# A minibinder against a DUF4825 domain

The target's only cysteine sat in a loop just past a greasy N-terminal stretch, at the site covered by a 63-residue minibinder. That target was a DUF4825 domain-containing protein from Ignavibacteria, possibly a single domain of it. All the structures and outcomes here came from computer models, and none from experiment.

The target sequence was: MKKIFAILMFIPLINGCLTFNTLSYKVVLNDENGGTAFVVINDIRSDAEDETEFADDTTKLFNDYFYGDDVIKSLKEEGKEVTSRSLKIDDGHLNAYITFDFGDINSVENLAKDGDFYYLTLPLADSVVSTNGHIILSKDYKRIMWDKNIDTLKFEMFSIAFDDGNYRELAKYYKQK

The binder began as: EPPFKFTPSRLFRLKYYYRRLVVRRGNPEAARIFEELFEAIRSGSPDLYREYDDAMRRLRALQ

In silico complex, binder last:
């Protein structure tokens, strides 16, 4: 109990009820290690159970994510230099768009390189919605593999499947500037 | 074999199930699943990809 609590308390997202459908990456390499990543967080919703939790979610998202410096500082500590961020309504859904520069490909979802390949190792349970790489299955994990002659790595991962009645849309509460 | 790491996607899923099953519902089986997984992580289990997959499958079934 304490150790679970301590680990989850290290991650400041525990108190939020925010969720999203998919996480999409476009990773443009400028050399073997550095590049720019374009990230889309698709269909942000809240699974808050009451109006107080819901209000906290909208305040946290709009103020901390969009206007706060703490996210920028946290990403910089991870080796990610954010160059743009925005919230947009696309097709009735609230999406987040983040662009960052990196100097080490490991900073992006622990992407790696070896010999002739770039690769991303995933647990078998992690669902890949789409990729321009090749999925190779092993006994205990899977990999998305790209030949090193490619300069753009694309992958989209499923986060949480939404069902009706448990997830509130945030788009109608966001006023785009 | 590449080392298992907490990526943003994995941390998000862990938080999601913990909040819904342990905090909100007090489900004792979910609590045990989390205790087992975090013990495996802390002890440096060589099978963390399989143990993470097993934990996610069991948590999803409790939903």
């Amino acid at each position: 109990m304490k150790k679970i609590f301590a680990i989850l308390m290290f991650i400041p997202l525990i108190n939020g009820c925010l969720t999203f459908n998919t996480l999409s990456y476009k990773v443009v390499l400028n050399d073997e290690n550095g590049g720019t990543a374009f990230v889309v967080i698709n269909d942000i919703r809240s699974d808050a159970e009451d109006e107080t939790e819901f209000a906290d979610d909208t305040t946290k998202l709009f103020n901390d994510y969009f206007y706060g410096d703490d996210v920028i500082k946290s990403l910089k500590e991870e080796g990610k230099e954010v160059t743009s961020r925005s919230l947009k309504i696309d097709d009735g859904h609230l999406n987040a768009y983040i662009t960052f520069d990196f100097g080490d490909i490991n900073s992006v979802e622990n992407l790696a390189k070896d010999g002739d390949f770039y690769y991303l190792t995933l647990p078998l349970a992690d669902s890949v919605v789409s990729t321009n790489g090749h999925i190779i299955l092993s006994k205990d994990y899977k990999r998305i593999m790209w030949d090193k002659n490619i300069d753009t790595l694309k992958f989209e991962m499923f986060s949480i499947a939404f069902d009706d009645g448990n997830y509130r849309e945030l788009a109608k509460y966001y006023k785009q500037k | 074999e590449p080392p298992f790491k907490f990526t943003p996607s994995r941390l998000f899923r862990l938080k999601y199930y913990y909040r819904r099953l342990v905090v909100r519902r007090g489900n004792p089986e979910a609590a045990r699943i989390f205790e087992e997984l975090f013990e495996a992580i802390r002890s440096g289990s060589p099978d963390l990809y399989r143990e993470y997959d097993d934990a996610m499958r069991r948590l999803r079934a409790l939903q």

The binder's first helix lay against the target's hydrophobic residues and reached toward several acidic side chains. Its second helix met the target's N-terminus, its third rested on target Pro123, and its N-terminal loop ran past target Asn110 and Thr121. Each mutant was built from the current lead, initially the starting design, and compared with it.

## The first helix and its neighbours

The first substitution, K15M, made the modelled interaction weaker. Binder Lys15 had packed against target Leu13 and Ile14, whereas methionine kept only Ile14. Lysine has a long hydrocarbon stem and a tip that can donate hydrogen bonds, a combination that probably suited the end of this target helix.

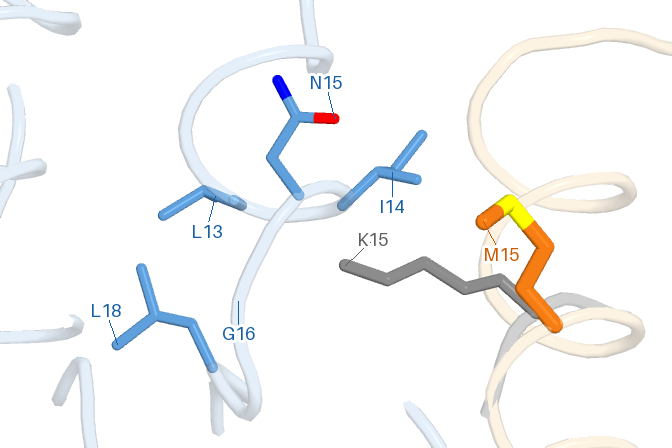
K15M is shown near target Leu13, Ile14 and Gly16, with the old side chain gray, the new one orange and target residues blue. Throughout, dashed lines are the polar contacts of just the one model drawn; the text counts only contacts that most of the models share.

F6L together with D53S brought a predicted gain. In the binder's loop, Leu6 grazed target Ile7, where phenylalanine had made no lasting contact. In the third helix, Ser53 kept aspartate's contacts with target Pro123 and the Leu124 backbone, exchanging Ala125 for a backbone hydrogen bond to Asp140. The binder also shifted, and its Glu1 and Lys5 formed hydrogen bonds to target Thr121 and the Asn106 backbone, respectively. Neither substitution could be credited alone, and both passed into the new lead.

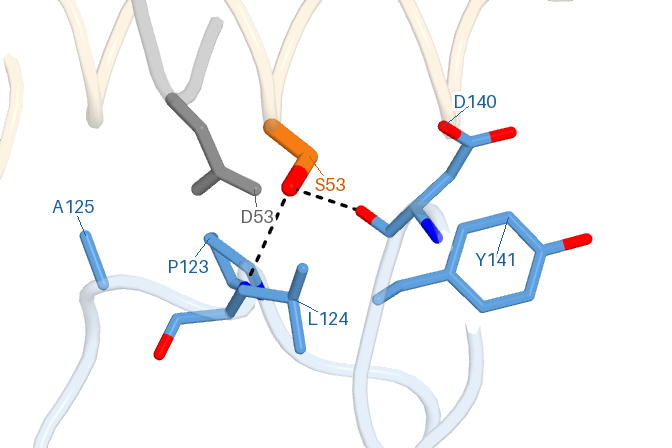
D53S is shown beside target Pro123, Leu124, Ala125 and Asp140.

F12L was expected to reduce affinity sharply. Phe12, in the binder's first helix, had touched both Ile14 and Phe20 of the target, but leucine reached only Phe20. The binder's loop also lost its hydrogen bonds to target Thr121 and Asn106. A short, branched side chain may have fitted this hydrophobic patch poorly.

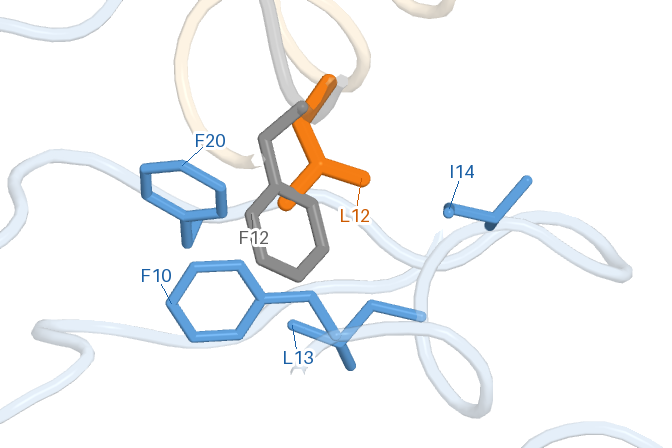
F12L is shown among target Phe10, Leu13, Ile14 and Phe20.

Next door, R13L caused a large predicted loss. Binder Arg13 had paired with target Asp126 while lying against Phe158. Leucine kept Phe158 and added Ile160, but could not form the salt bridge, and the binder's N-terminus rearranged. The contacts did not reveal which change mattered most.

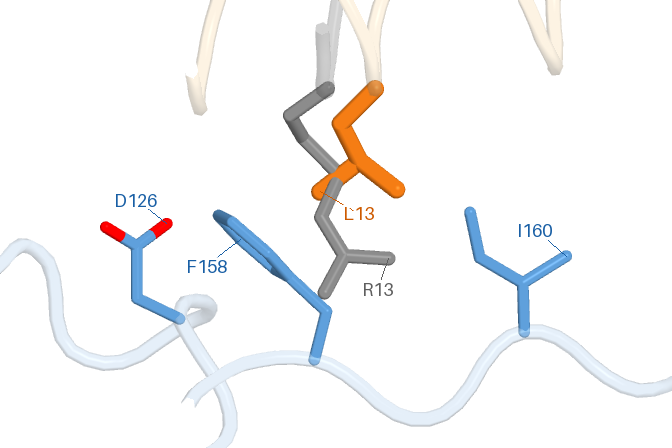
R13L is shown with target Asp126, Phe158 and Ile160.

When F12L was combined with R20Q, the modelled interaction weakened, though less severely than with F12L alone. This time binder Leu12 reached target Phe10, Leu13, Ile14 and Phe20, so broader contact did not ensure a favorable result. Further along the helix, Gln20 replaced arginine's salt bridge to target Asp164 with a hydrogen bond to Tyr167. Why the pair fared less badly was unclear.

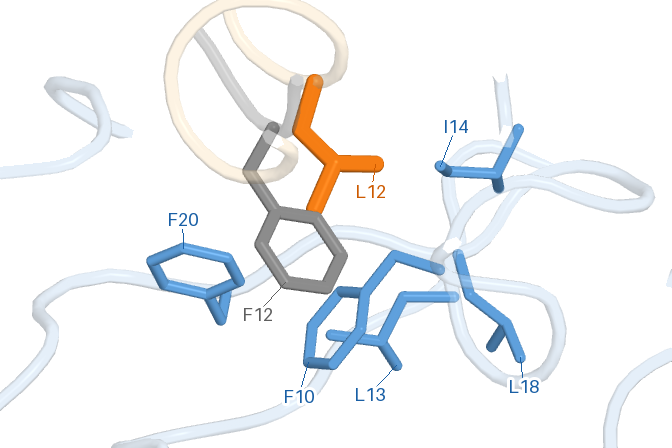
F12L, from the mutant with R20Q, is shown against target Phe10, Leu13, Ile14 and Phe20.

## The acidic edge and the binder's N-terminal loop

F4Y with R24K produced a steep predicted loss. Binder residue 4 merely moved from brushing target Asn110 to brushing Pro123. At the end of the first helix, Lys24 engaged more closely than arginine had, bonding to the target's Asp47 backbone and pairing with Glu49. However, binder Glu1 lost its links to target Thr121 and Arg143, so the local improvement may have come at a cost elsewhere.

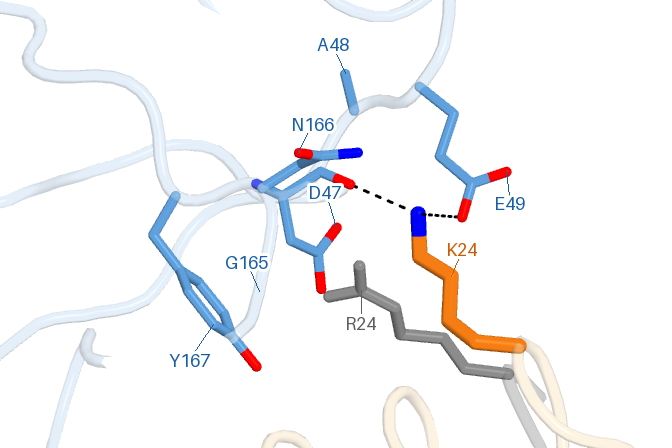
R24K is shown near target Asp47, Glu49 and Tyr167.

The modelled interaction also became much weaker with R19W and Y49I. Binder Arg19 had lain against the target's lone cysteine, Cys17, and formed a salt bridge with Asp47; bulky, uncharged tryptophan touched only Gly16. In the third helix, Ile49 met target Pro123 and Tyr141, giving up tyrosine's contacts with Asn110 and Thr121. The binder moved as well, and either substitution could have been responsible.

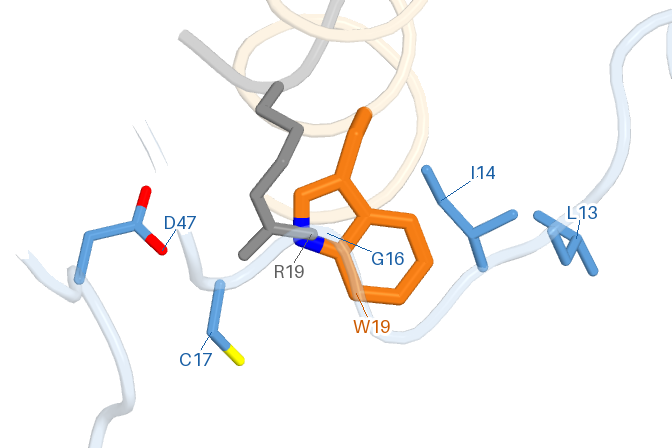
R19W is shown beside target Gly16, Cys17 and Asp47.

K5H was expected to reduce affinity. In the binder's loop, Lys5 had packed on target Asn110 and reached the backbone of Asn106. Histidine hydrogen-bonded to Asn110 instead, the binder shifted, and its Glu1 came away from target Thr121 and Arg143. Lysine's reach and flexibility probably helped to position the loop.

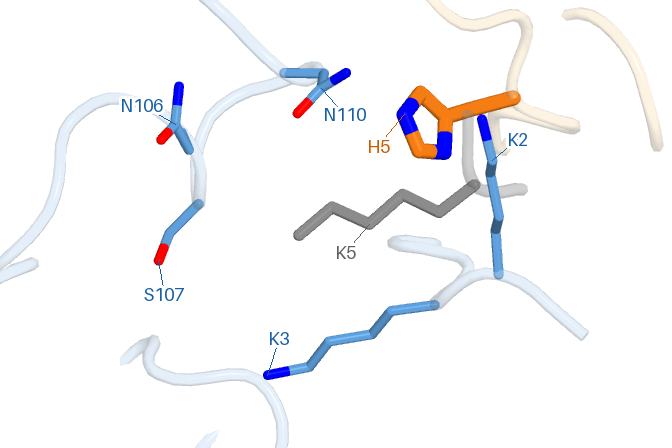
K5H is shown with target Asn106, Ser107 and Asn110.

The double substitution F12D and R13I led to a heavy predicted loss. Binder Asp12 kept target Phe20 but lost Ile14, while Ile13 exchanged target Asp126 and Phe158 for Ile160. In the altered pose, binder Arg10 took over the pairing with Asp126. Placing a carboxylate in a hydrophobic patch was a plausible cost, although this mutant did not separate the two effects.

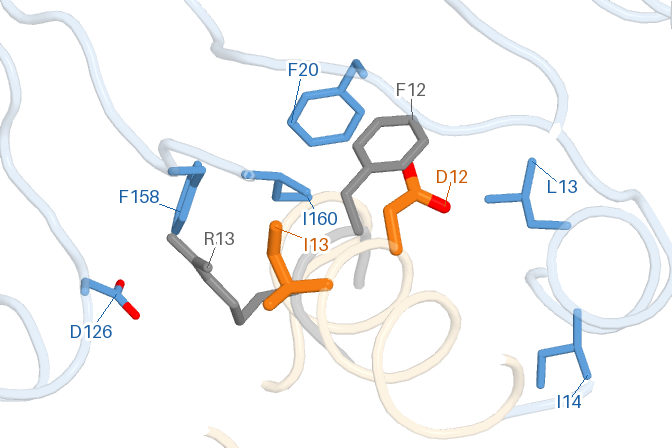
F12D and R13I are shown among target Ile14, Phe20, Asp126, Phe158 and Ile160.

## The Pro123 surface

Y49F strengthened the modelled interaction. Binder Tyr49 had hydrogen-bonded to target Asn110 and packed on Thr121. Without the hydroxyl, the ring settled against Thr121, Leu122, Pro123 and Tyr141, apparently making better use of this largely nonpolar surface. That seemed to outweigh the lost hydrogen bonds, which included those from binder Ser53 to the target backbone. Phe49 joined Leu6 and Ser53 in the current lead.

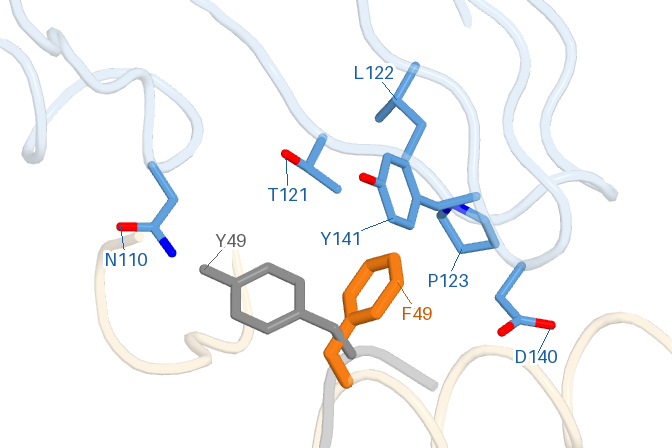
Y49F is shown with target Asn110, Thr121, Leu122, Pro123 and Tyr141.

## The target's N-terminal helix and nearby hydrophobic patch

F38M left predicted affinity about where it was, and the lead stood. Phe38, in the binder's second helix, had touched target Ile4 and Ile7 in the starting design, but by now it had no stable partner. Methionine found none either.

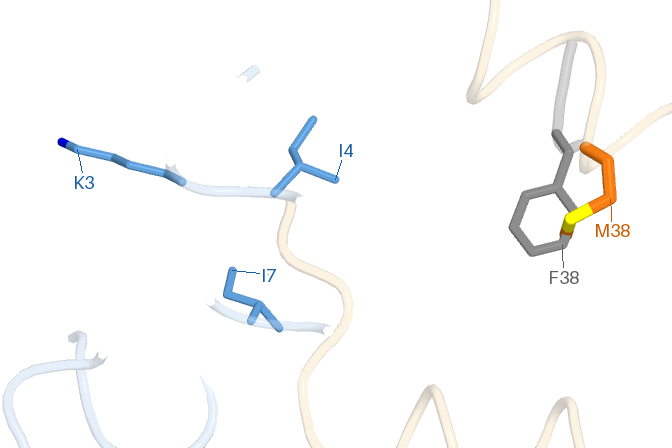
F38M is shown near target Lys3, Ile4 and Ile7.

A31Y likewise made no real difference to the prediction. Neither alanine nor the much larger tyrosine engaged the target from this part of the second helix, although binder Lys15 lost a hydrogen bond to the backbone of target Leu13.

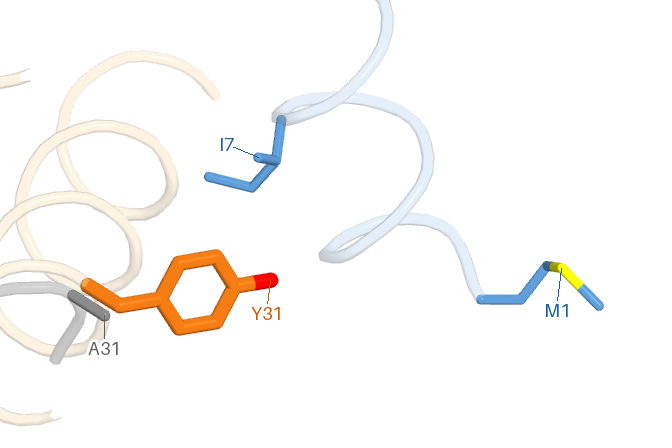
A31Y is shown with target Met1 and Ile7.

With F38D, the modelled interaction again held steady. Unlike phenylalanine, binder Asp38 hydrogen-bonded to the backbone of target Met1 and packed against Met1 and Ile4. Contacts at such an exposed, probably mobile chain end may have been worth little.

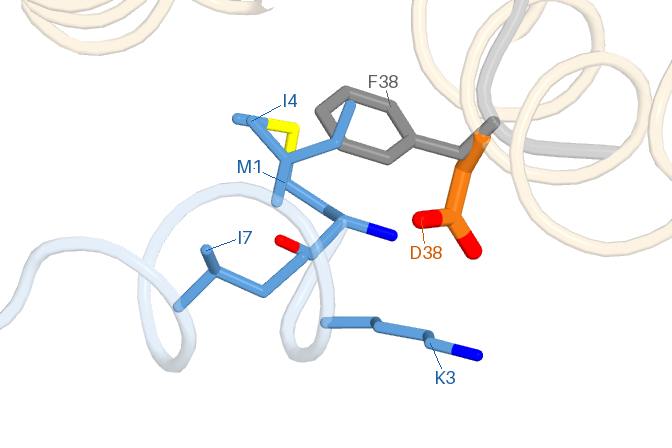
F38D is shown beside target Met1, Lys3, Ile4 and Ile7.

L11V with R42K gave neither a predicted gain nor a loss. In the binder's first helix, valine retained leucine's contact with target Ile14 and swapped Ile7 for Leu8, preserving the hydrophobic match. In the second helix, Lys42 lost arginine's faint contact with target Lys3.

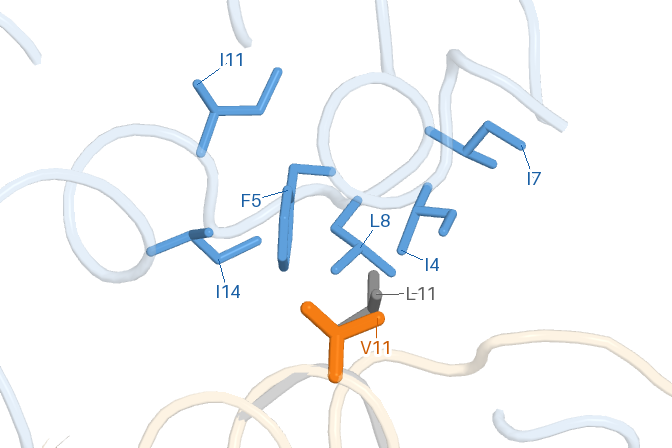
L11V is shown among target Ile7, Leu8, Ile11 and Ile14.

F12M with S53D was expected to leave affinity essentially unchanged. Binder Met12 kept only target Phe20, whereas phenylalanine in this lead also touched Leu13, Ile14 and Phe158. Meanwhile, the restored Asp53 hydrogen-bonded to the backbone of target Leu124 and Ala125. Flexible methionine may have been tolerated better than leucine, or aspartate may have offset a loss. The lead retained Phe12 and Ser53.

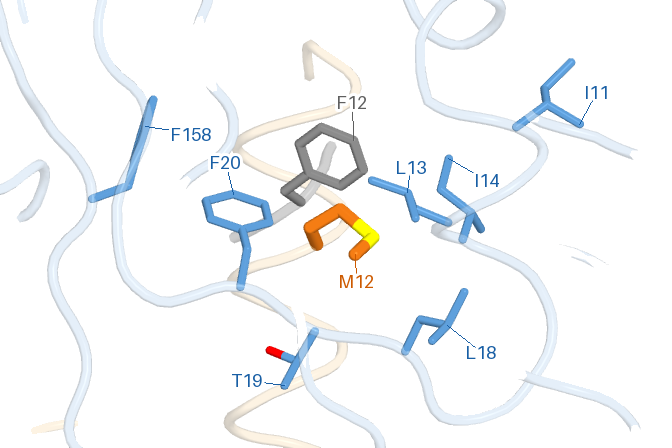
F12M is shown with target Leu13, Ile14, Phe20 and Phe158.

K5Y plus L11W made the modelled interaction far weaker. Binder Tyr5 packed on target Ile4 and Asn110 but, like histidine before it, lacked the bond to Asn106. Trp11 lost leucine's contacts with target Ile7 and Ile14 and made no stable replacements. The binder shifted and its Glu1 lost its grip on target Thr121 and Arg143, perhaps because one or both rings were too bulky.

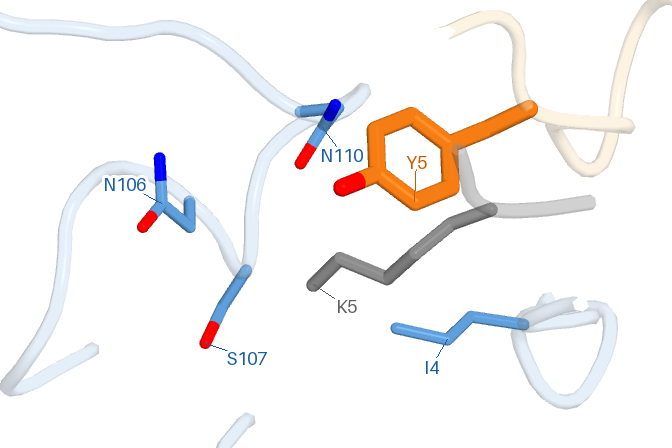
K5Y is shown near target Ile4, Asn106 and Asn110.

R42Q was neutral in the prediction. Binder Arg42 had only grazed target Lys3, and glutamine made no lasting contact. Removing a positive charge near another might have helped, but the two were probably too loosely associated for it to matter.

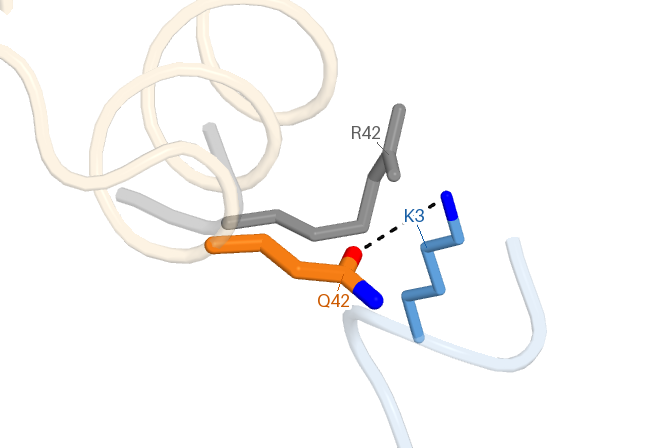
R42Q is shown with target Lys3.

## The Asp126 and Phe158 region

R13I on its own left the modelled interaction about as strong as before. Binder Ile13 packed against target Phe158 and Ile160 and gave up the salt bridge to Asp126, which binder Arg10 picked up. An arginine at position 13 was therefore dispensable here. Compensation by Arg10, or the changed lead, might explain the contrast with R13L. The result also cast suspicion on Asp12 in the earlier F12D and R13I mutant.

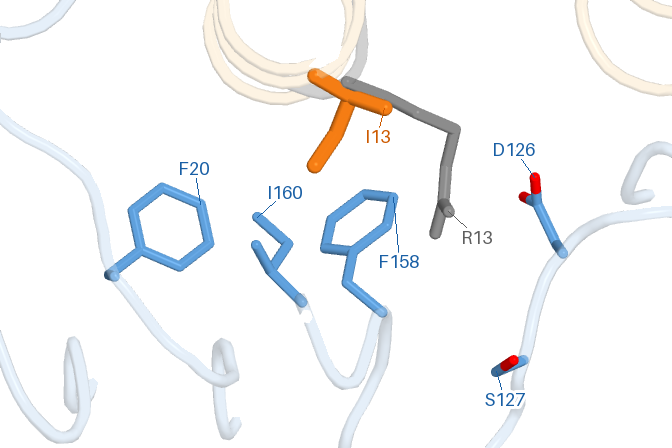
R13I is shown beside target Asp126, Phe158 and Ile160.

## The complete interface

The best design carried F6L, Y49F and D53S. It showed a large predicted gain over the start, and its interface was modelled with confidence.

Its sequence was: EPPFKLTPSRLFRLKYYYRRLVVRRGNPEAARIFEELFEAIRSGSPDLFREYSDAMRRLRALQ

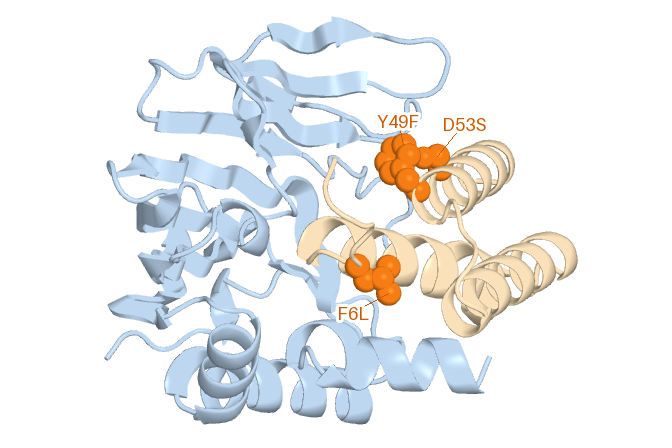
The whole final complex is shown with the target pale blue, the binder pale orange and the side chains that differ from the start as orange spheres.

The predictions favored a hydrophobic center with polar partners around it. Binder position 49 did best with phenylalanine against the target's Thr121 to Pro123 stretch and Tyr141. Position 12 suited phenylalanine against target Ile14 and Phe20, with methionine tolerated alongside Asp53, and position 11 suited a modest aliphatic side chain.

Lysines were preferred at binder positions 5 and 15, where they reached the target backbone around Asn106 and Leu13. Binder Arg13, Arg19 and Arg20 matched target Asp126, Asp47 and Asp164, respectively, although isoleucine could serve at 13 and the other two were never changed alone. Binder Glu1 held target Thr121 and Arg143, and many weaker mutants disturbed it, as did the neutral R13I. Positions 31, 38 and 42 offered little leverage.

The models argued against leucine at binder positions 12 and 13, methionine at 15 and rings at 5. More tentatively, since they appeared only in combinations, they disfavored aspartate at 12 and tryptophan at 11 or 19.